User: The target is a TPM domain-containing protein from an unclassified Candidatus Omnitrophota bacterium, possibly just one domain of it, and the binder is an antibody Fv.

Target: MVKYLDKNSEAEVTAAIRRAEHKTSGEIRVHLRRKCKGDVFEAARKIFHKLRMHKTKHRNAVLIYVALDSRQFAVLGDRGIHEKVGDLFWKETRDKMKSLFSQARVKEAIVAGVMDAGEKLKYYFPTEKADKNELSDTITAD

Starting Fv: VH: EVQLEQSGAELMKPGASVKISCKATGYKFTWYTIEWIKQRPGHSLEWIGEIDLFYDTDYYNEKVKGKVTFTADASSNTAYMQLSSLTSEDSAVYYCAREDGGDMYWGQGTTLTVSS VL: DIELTQSPATLSVTPGDSVSLSCRASQSVKDSLHWYQQKSHESPRLLIKYASESISGIPSRFSGSGSGTDFTLSINSVETEDFGVYFCQQIYKGHDTFGGGTKLDIK

The two are predicted to dock like this:
Amino acid sequence: MVKYLDKNSEAEVTAAIRRAEHKTSGEIRVHLRRKCKGDVFEAARKIFHKLRMHKTKHRNAVLIYVALDSRQFAVLGDRGIHEKVGDLFWKETRDKMKSLFSQARVKEAIVAGVMDAGEKLKYYFPTEKADKNELSDTITAD
Amino acid sequence: EVQLEQSGAELMKPGASVKISCKATGYKFTWYTIEWIKQRPGHSLEWIGEIDLFYDTDYYNEKVKGKVTFTADASSNTAYMQLSSLTSEDSAVYYCAREDGGDMYWGQGTTLTVSS
Amino acid sequence: DIELTQSPATLSVTPGDSVSLSCRASQSVKDSLHWYQQKSHESPRLLIKYASESISGIPSRFSGSGSGTDFTLSINSVETEDFGVYFCQQIYKGHDTFGGGTKLDIK
Repeated sequence: MVKYLDKNSEAEVTAAIRRAEHKTSGEIRVHLRRKCKGDVFEAARKIFHKLRMHKTKHRNAVLIYVALDSRQFAVLGDRGIHEKVGDLFWKETRDKMKSLFSQARVKEAIVAGVMDAGEKLKYYFPTEKADKNELSDTITAD
Repeated sequence: EVQLEQSGAELMKPGASVKISCKATGYKFTWYTIEWIKQRPGHSLEWIGEIDLFYDTDYYNEKVKGKVTFTADASSNTAYMQLSSLTSEDSAVYYCAREDGGDMYWGQGTTLTVSS
Repeated sequence: DIELTQSPATLSVTPGDSVSLSCRASQSVKDSLHWYQQKSHESPRLLIKYASESISGIPSRFSGSGSGTDFTLSINSVETEDFGVYFCQQIYKGHDTFGGGTKLDIK
């Protein structure tokens, strides 16, 4: 896990998740791995379920999944988001991330994806007063 | 109205396999999660796992690894749980339930008895 | 796994009494805790979701409170139909887990 992000980069990603989640009731998580065999979207779906991200009240969690050595990533939004938006909703987010990844700016790519997800979800899923819970395990890896 | 109707009671011998069905009505079957819960006589509820039909993914309690398999048939709105290599420890009532946003709608339960 | 410890194991009351049932989690589950009632030979019935949210069709005498690790189900003026076993469930993360239950008995 730590091999993918140094201590400072991990802290920056965690802080970005907290800032982004301040704007929305949606929960945002980052999952890192070295390699992904096969379809990255299917791999992300399995991790999404394993992390219990489908268990949010509004079905509005977002997973940023990164397979660094395979040069693959996915942005996966739950059913509650899909109900309100189409398949192209995350295109701009993916394009920003792809640009930064192509420059080997891994931490910046992840932070950009997290912050952009927070801004995009703000309109559909604004922060609910008193219901905001503190994050734990904001970044996972295998 | 959300309703989950489970298949009837089963009497099985050790080593056999059984498939319990859970037929759903009253909602978009493929948009929600079906959970499976075990309750042995005089014991609390034990979560077996679930299948999320929106992403077509499943997740099992580690305690049932290799024992249980979930499937679903969208054309009949029916979820299935198969238990293999049955032992007396598998004797219990098994429930399916639909979960969404904290709302839980339970089936009536299926009693499984495994005896020699 | 997140362990849920319910207390007391059994509570004997007279109809009309008011009671509180406790559920304690081994780590914070925030507000992702539900309460169920189970009568003999029946499936569980959801009473309270997300610690304190009411459920349509559940009598108002049932209420929930708490967050984090300590949760309470309150029943004001217990009726004879309320006797049974009460379970808490967490859905915050990991495998879902249930408490061991509190049996509400007639005194």

What is the site like?

Model: It is rich in basic residues. A helix bearing R45, F48 and H49 leads into a loop with R52, K55, K57 and R59. Nearby, a strand carrying L76 and G77 runs through D78 into a helix with R79, H82 and E83.

All structures and binding effects here are computed predictions, not laboratory measurements. H: and L: mark the antibody's heavy and light chains, each numbered sequentially, and unprefixed residues belong to the target. Each mutant is built on and compared with the incumbent, the best design so far.

User: What does H:F54W do in CDR-H2?

Model: It ranks worse. H:F54 lies against R79 and H82, whereas the tryptophan mutant cannot be placed reliably on the target. The larger ring may be hard to accommodate in these surroundings, but no contacts are available to confirm that.

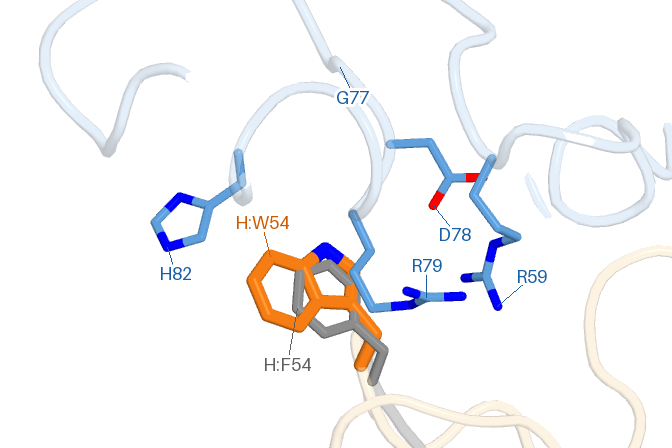
H:F54W beside R79 and H82, with the old side chain gray, the new one orange and target residues blue. Here and below, any dashes link polar atoms that lie close in one sampled model; the text follows the consensus of the predictions, so the two can differ.

User: How about H:Y32F, H:D100N and L:K30S together?

Model: The calculation strongly disfavors them and finds no dependable binding mode. In the incumbent, H:Y32 rests on R79, H:D100 forms a salt bridge with it, and L:K30 grazes N133 through L135. Neutralizing the aspartate is a plausible cause, though it is not tested separately.

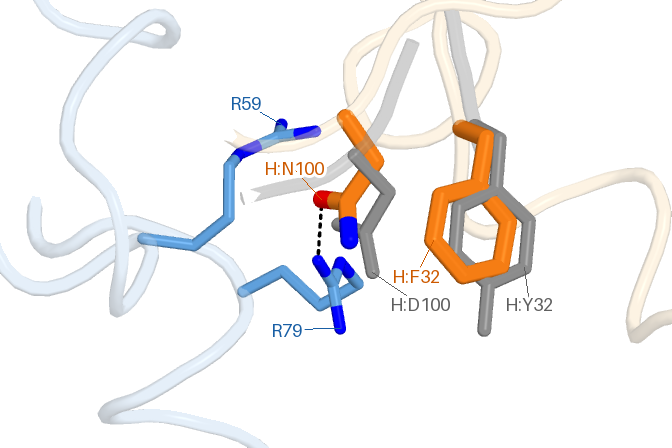
H:D100N and H:Y32F with R59 and R79.

User: And L:K30P with L:Y50V?

Model: This pair ranks far worse, and its placement is uncertain. Valine probably cannot replace the broad face that L:Y50 offers K57, while proline could distort CDR-L1 near N133. Either might be responsible.

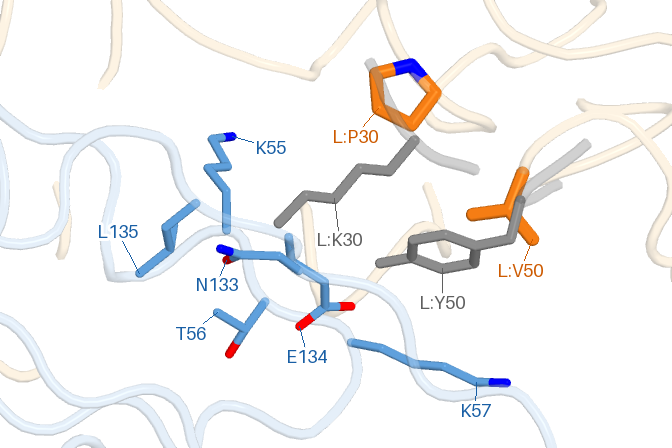
L:Y50V and L:K30P with K55 through K57 and N133 through L135.

User: What happens with H:Y59S and L:I91D?

Model: The ranking hardly moves. H:Y59 leans on H49 and R52, while serine only brushes H49, and H:T57 loses its hydrogen bonds to that histidine. L:D91 brings negative charge near R52 and K55 but, like the isoleucine, makes only slight contact. A loss and a gain could be cancelling.

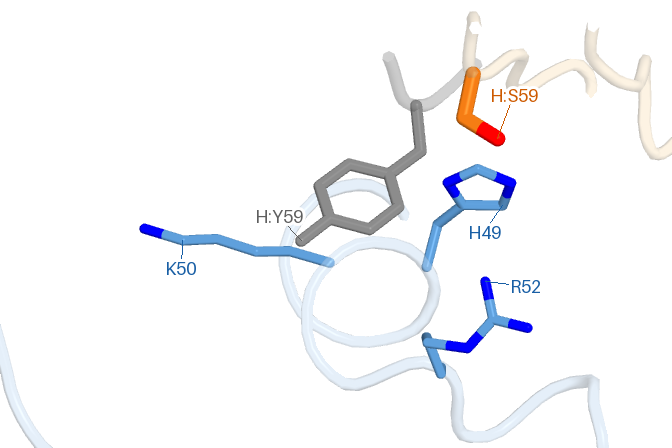
H:Y59S with H49, K50 and R52.

User: What about H:E35Y, H:Y55I and L:Y50D?

Model: They are predicted to diminish binding, and no trustworthy complex emerges. They remove the H:E35 salt bridge to K55, the L:Y50 ring beside K57, and the H:Y55 ring, which nestles against R45, F48 and L76 and hydrogen-bonds to the G77 backbone. The blame cannot be divided among them.

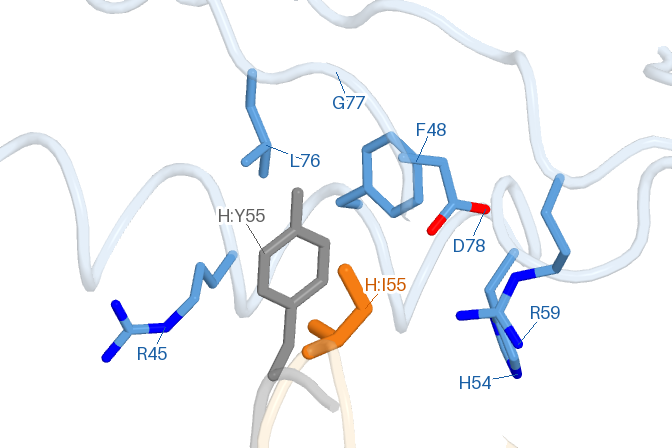
H:Y55I with R45, F48, L76 and G77.

User: How do H:T33I, H:G101R and L:D31T fare?

Model: They rank level with the incumbent. H:I33 meets H54 more fully than threonine does, and L:T31 reaches K132. Where glycine only skims K57, H:R101 lies along K57 and R59 and pairs with E83. However, it also puts positive charge near R79, and H:T57 loses its hydrogen bonds to H49, which may offset the gains.

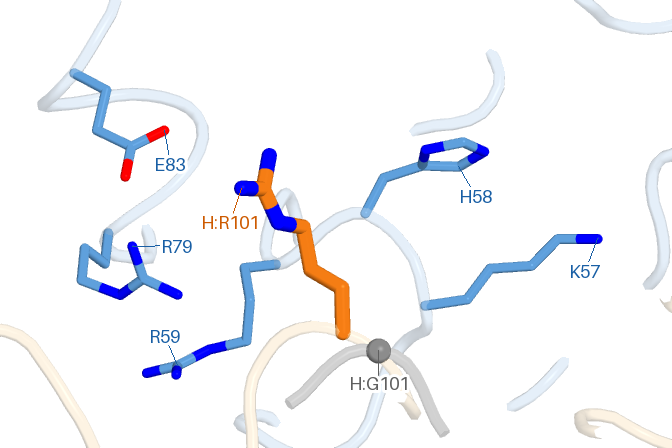
H:G101R with K57, R59, R79 and E83.

User: What does L:G94T do in CDR-L3?

Model: Predicted binding is essentially unchanged. Both residues hydrogen-bond to R52 through their backbone, which needs no particular side chain. H:Y59 slips off R52 without evident cost.

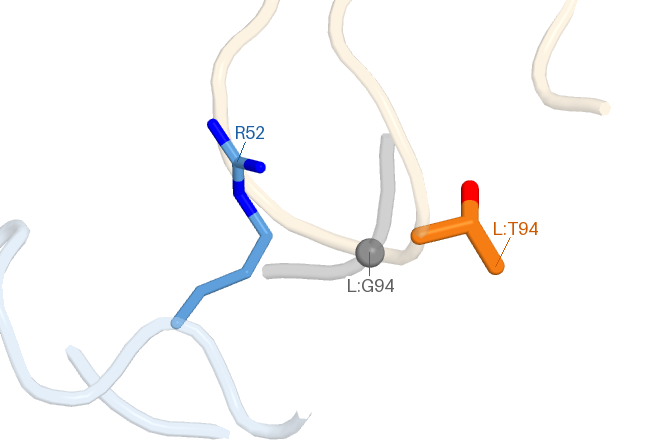
L:G94T with R52.

User: And H:D58Q with L:Y92N?

Model: The calculation has no real preference, so the starting design remains the incumbent. H:Q58 touches H49 as lightly as the aspartate does, and L:N92 gives up the tyrosine's faint contact with E134 and S136. Both positions seem peripheral here.

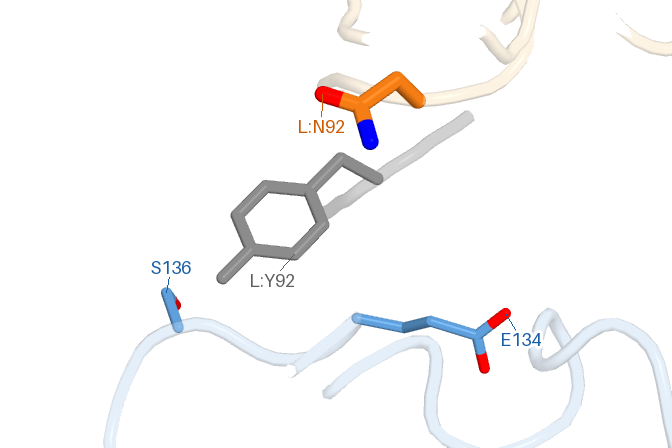
L:Y92N with E134 and S136.

User: What about H:Y55M with L:I91D?

Model: This mutant ranks better and becomes the incumbent. Methionine gives up the tyrosine's hydrogen bond to G77 but keeps R45, F48 and L76, adds D78, and hydrogen-bonds to R45 through its backbone. L:D91 now sits against K55. H:F54 also reaches D78 and H:E50 settles against H49, although H:T57 loses its backbone bond to H49.

A flexible hydrophobic chain may fit this patch better than a rigid ring. L:I91D brings no net gain alongside H:Y59S, which hints at the methionine, but neither mutation is tested alone.

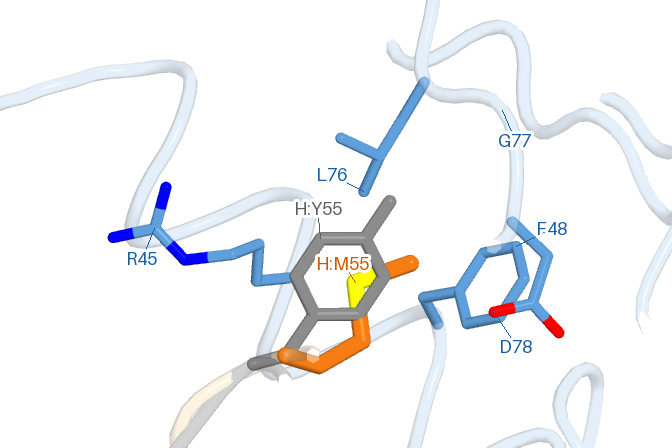
H:Y55M with R45, F48, L76 and D78.

User: What does H:E35W do to that design?

Model: It is predicted to diminish binding sharply, and the complex can no longer be modelled with confidence. The salt bridge to K55 is removed, and a bulky ring at the base of CDR-H1 may crowd its neighbors. That would also fit the earlier mutant containing H:E35Y.

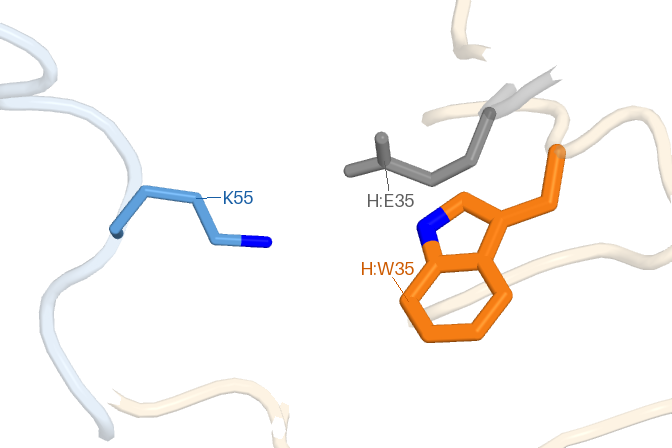
H:E35W with K55.

User: How about H:F54W, H:G101Y and L:G94T together?

Model: The calculation favors them, and all are carried forward. H:W54 covers D78, R79 and H82, as phenylalanine does. H:Y101 lays a ring against T56 and K57, where glycine offers almost nothing. L:T94 loses the backbone bond to R52 and only grazes K50 and R52. Elsewhere, H:E99 replaces H:E50 in a salt bridge to K55, H:Y59 reaches K50, and H:Y32 leaves R79.

On the starting design, H:F54W alone ranks worse and L:G94T is neutral, so H:Y101 is a likely contributor. The background has changed, though, and the tryptophan's effect may depend on it.

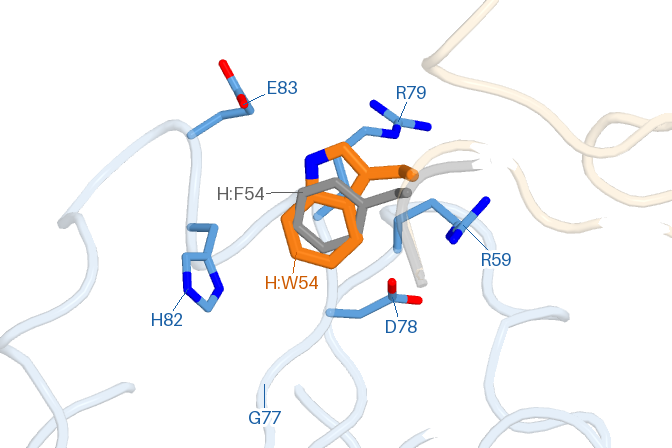
H:F54W with D78, R79 and H82.

User: What if H:W54M follows?

Model: It ranks about the same, so tryptophan stays. Methionine keeps R79 but lets go of D78 and H82. H49 trades its contacts with H:E50 for ones with H:D52 and H:M55, and H:M55 no longer lies along R45. The rearrangement may compensate, and a ring does not appear essential here.

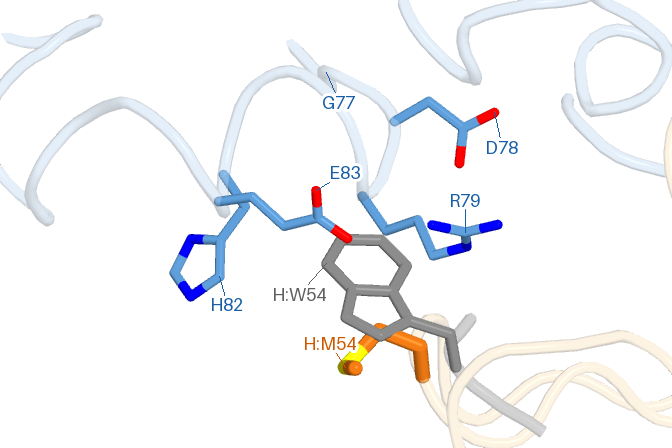
H:W54M with D78, R79 and H82.

User: And H:W54M combined with H:M55Y?

Model: That mutant ranks far worse. H:M54 again holds only R79. H:Y55 regains the hydrogen bond to G77 and keeps R45 and L76, but lacks methionine's contacts with F48 and D78. H:D52 loses its salt bridge to R59 and H:E50 its hydrogen bond to H54, while H:D58 pairs with K46.

Since H:W54M alone is neutral, the drop points to H:M55Y, at least beside H:M54. The tyrosine may seat the loop less well.

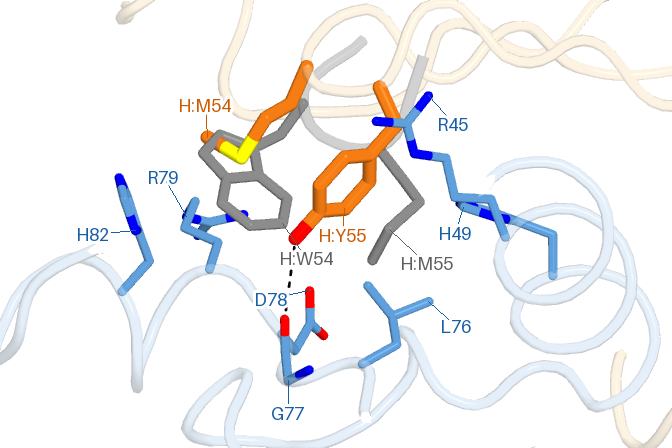
H:M55Y and H:W54M with R45, L76, G77, R79 and H82.

User: What does H:E50S do in CDR-H2?

Model: It is predicted to boost binding and becomes the incumbent. Glutamate hydrogen-bonds to H49 and H54 and forms a salt bridge with R52, whereas serine keeps just the bond to H49. H:T33 now meets H54 and H:Y101 meets K55, while the H:E35 salt bridge to K55 and the H:T57 hydrogen bond to H49 disappear.

The contacts alone do not explain the gain. A smaller, neutral residue may relieve crowding among the binder's acidic side chains.

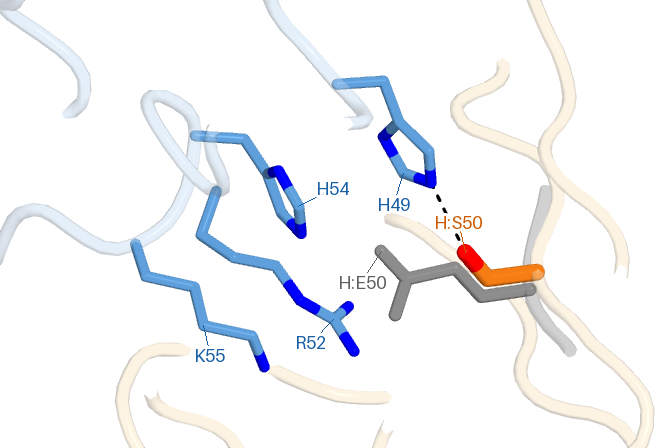
H:E50S with H49, R52, H54 and K55.

User: Which design is best overall?

Model: The one carrying H:E50S, H:F54W, H:Y55M, H:G101Y, L:I91D and L:G94T. It ranks far better than the start, and its interface is predicted with confidence.

Final Fv: VH: EVQLEQSGAELMKPGASVKISCKATGYKFTWYTIEWIKQRPGHSLEWIGSIDLWMDTDYYNEKVKGKVTFTADASSNTAYMQLSSLTSEDSAVYYCAREDYGDMYWGQGTTLTVSS VL: DIELTQSPATLSVTPGDSVSLSCRASQSVKDSLHWYQQKSHESPRLLIKYASESISGIPSRFSGSGSGTDFTLSINSVETEDFGVYFCQQDYKTHDTFGGGTKLDIK

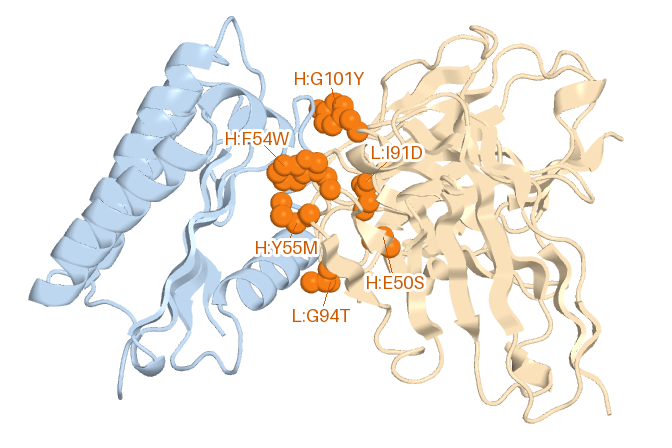
The final complex, with the target pale blue, the binder pale orange and side chains that differ from the start as orange spheres.

User: So what does this target want from a binder?

Model: The predictions favor a flexible hydrophobic residue such as H:M55 against R45, F48, L76 and D78. Beside it, H:W54 covers R79 and H82, though methionine does about as well, and H:W31 also holds R79. The best design lays the H:Y101 ring along K55 through K57 and H:Y59 against H49 and K50.

The basic residues are met by acids: H:E99 and L:D91 at K55, L:D96 at R52, H:D52 at R59 and H:D58 at K46. Yet more charge is not always favored, since the small, polar H:S50 outranks glutamate next to H49.

The calculation argues against tryptophan at H:35 and against restoring H:Y55 beside H:M54. Replacing H:D100 or L:Y50 also looks risky, though that evidence comes only from combined mutations.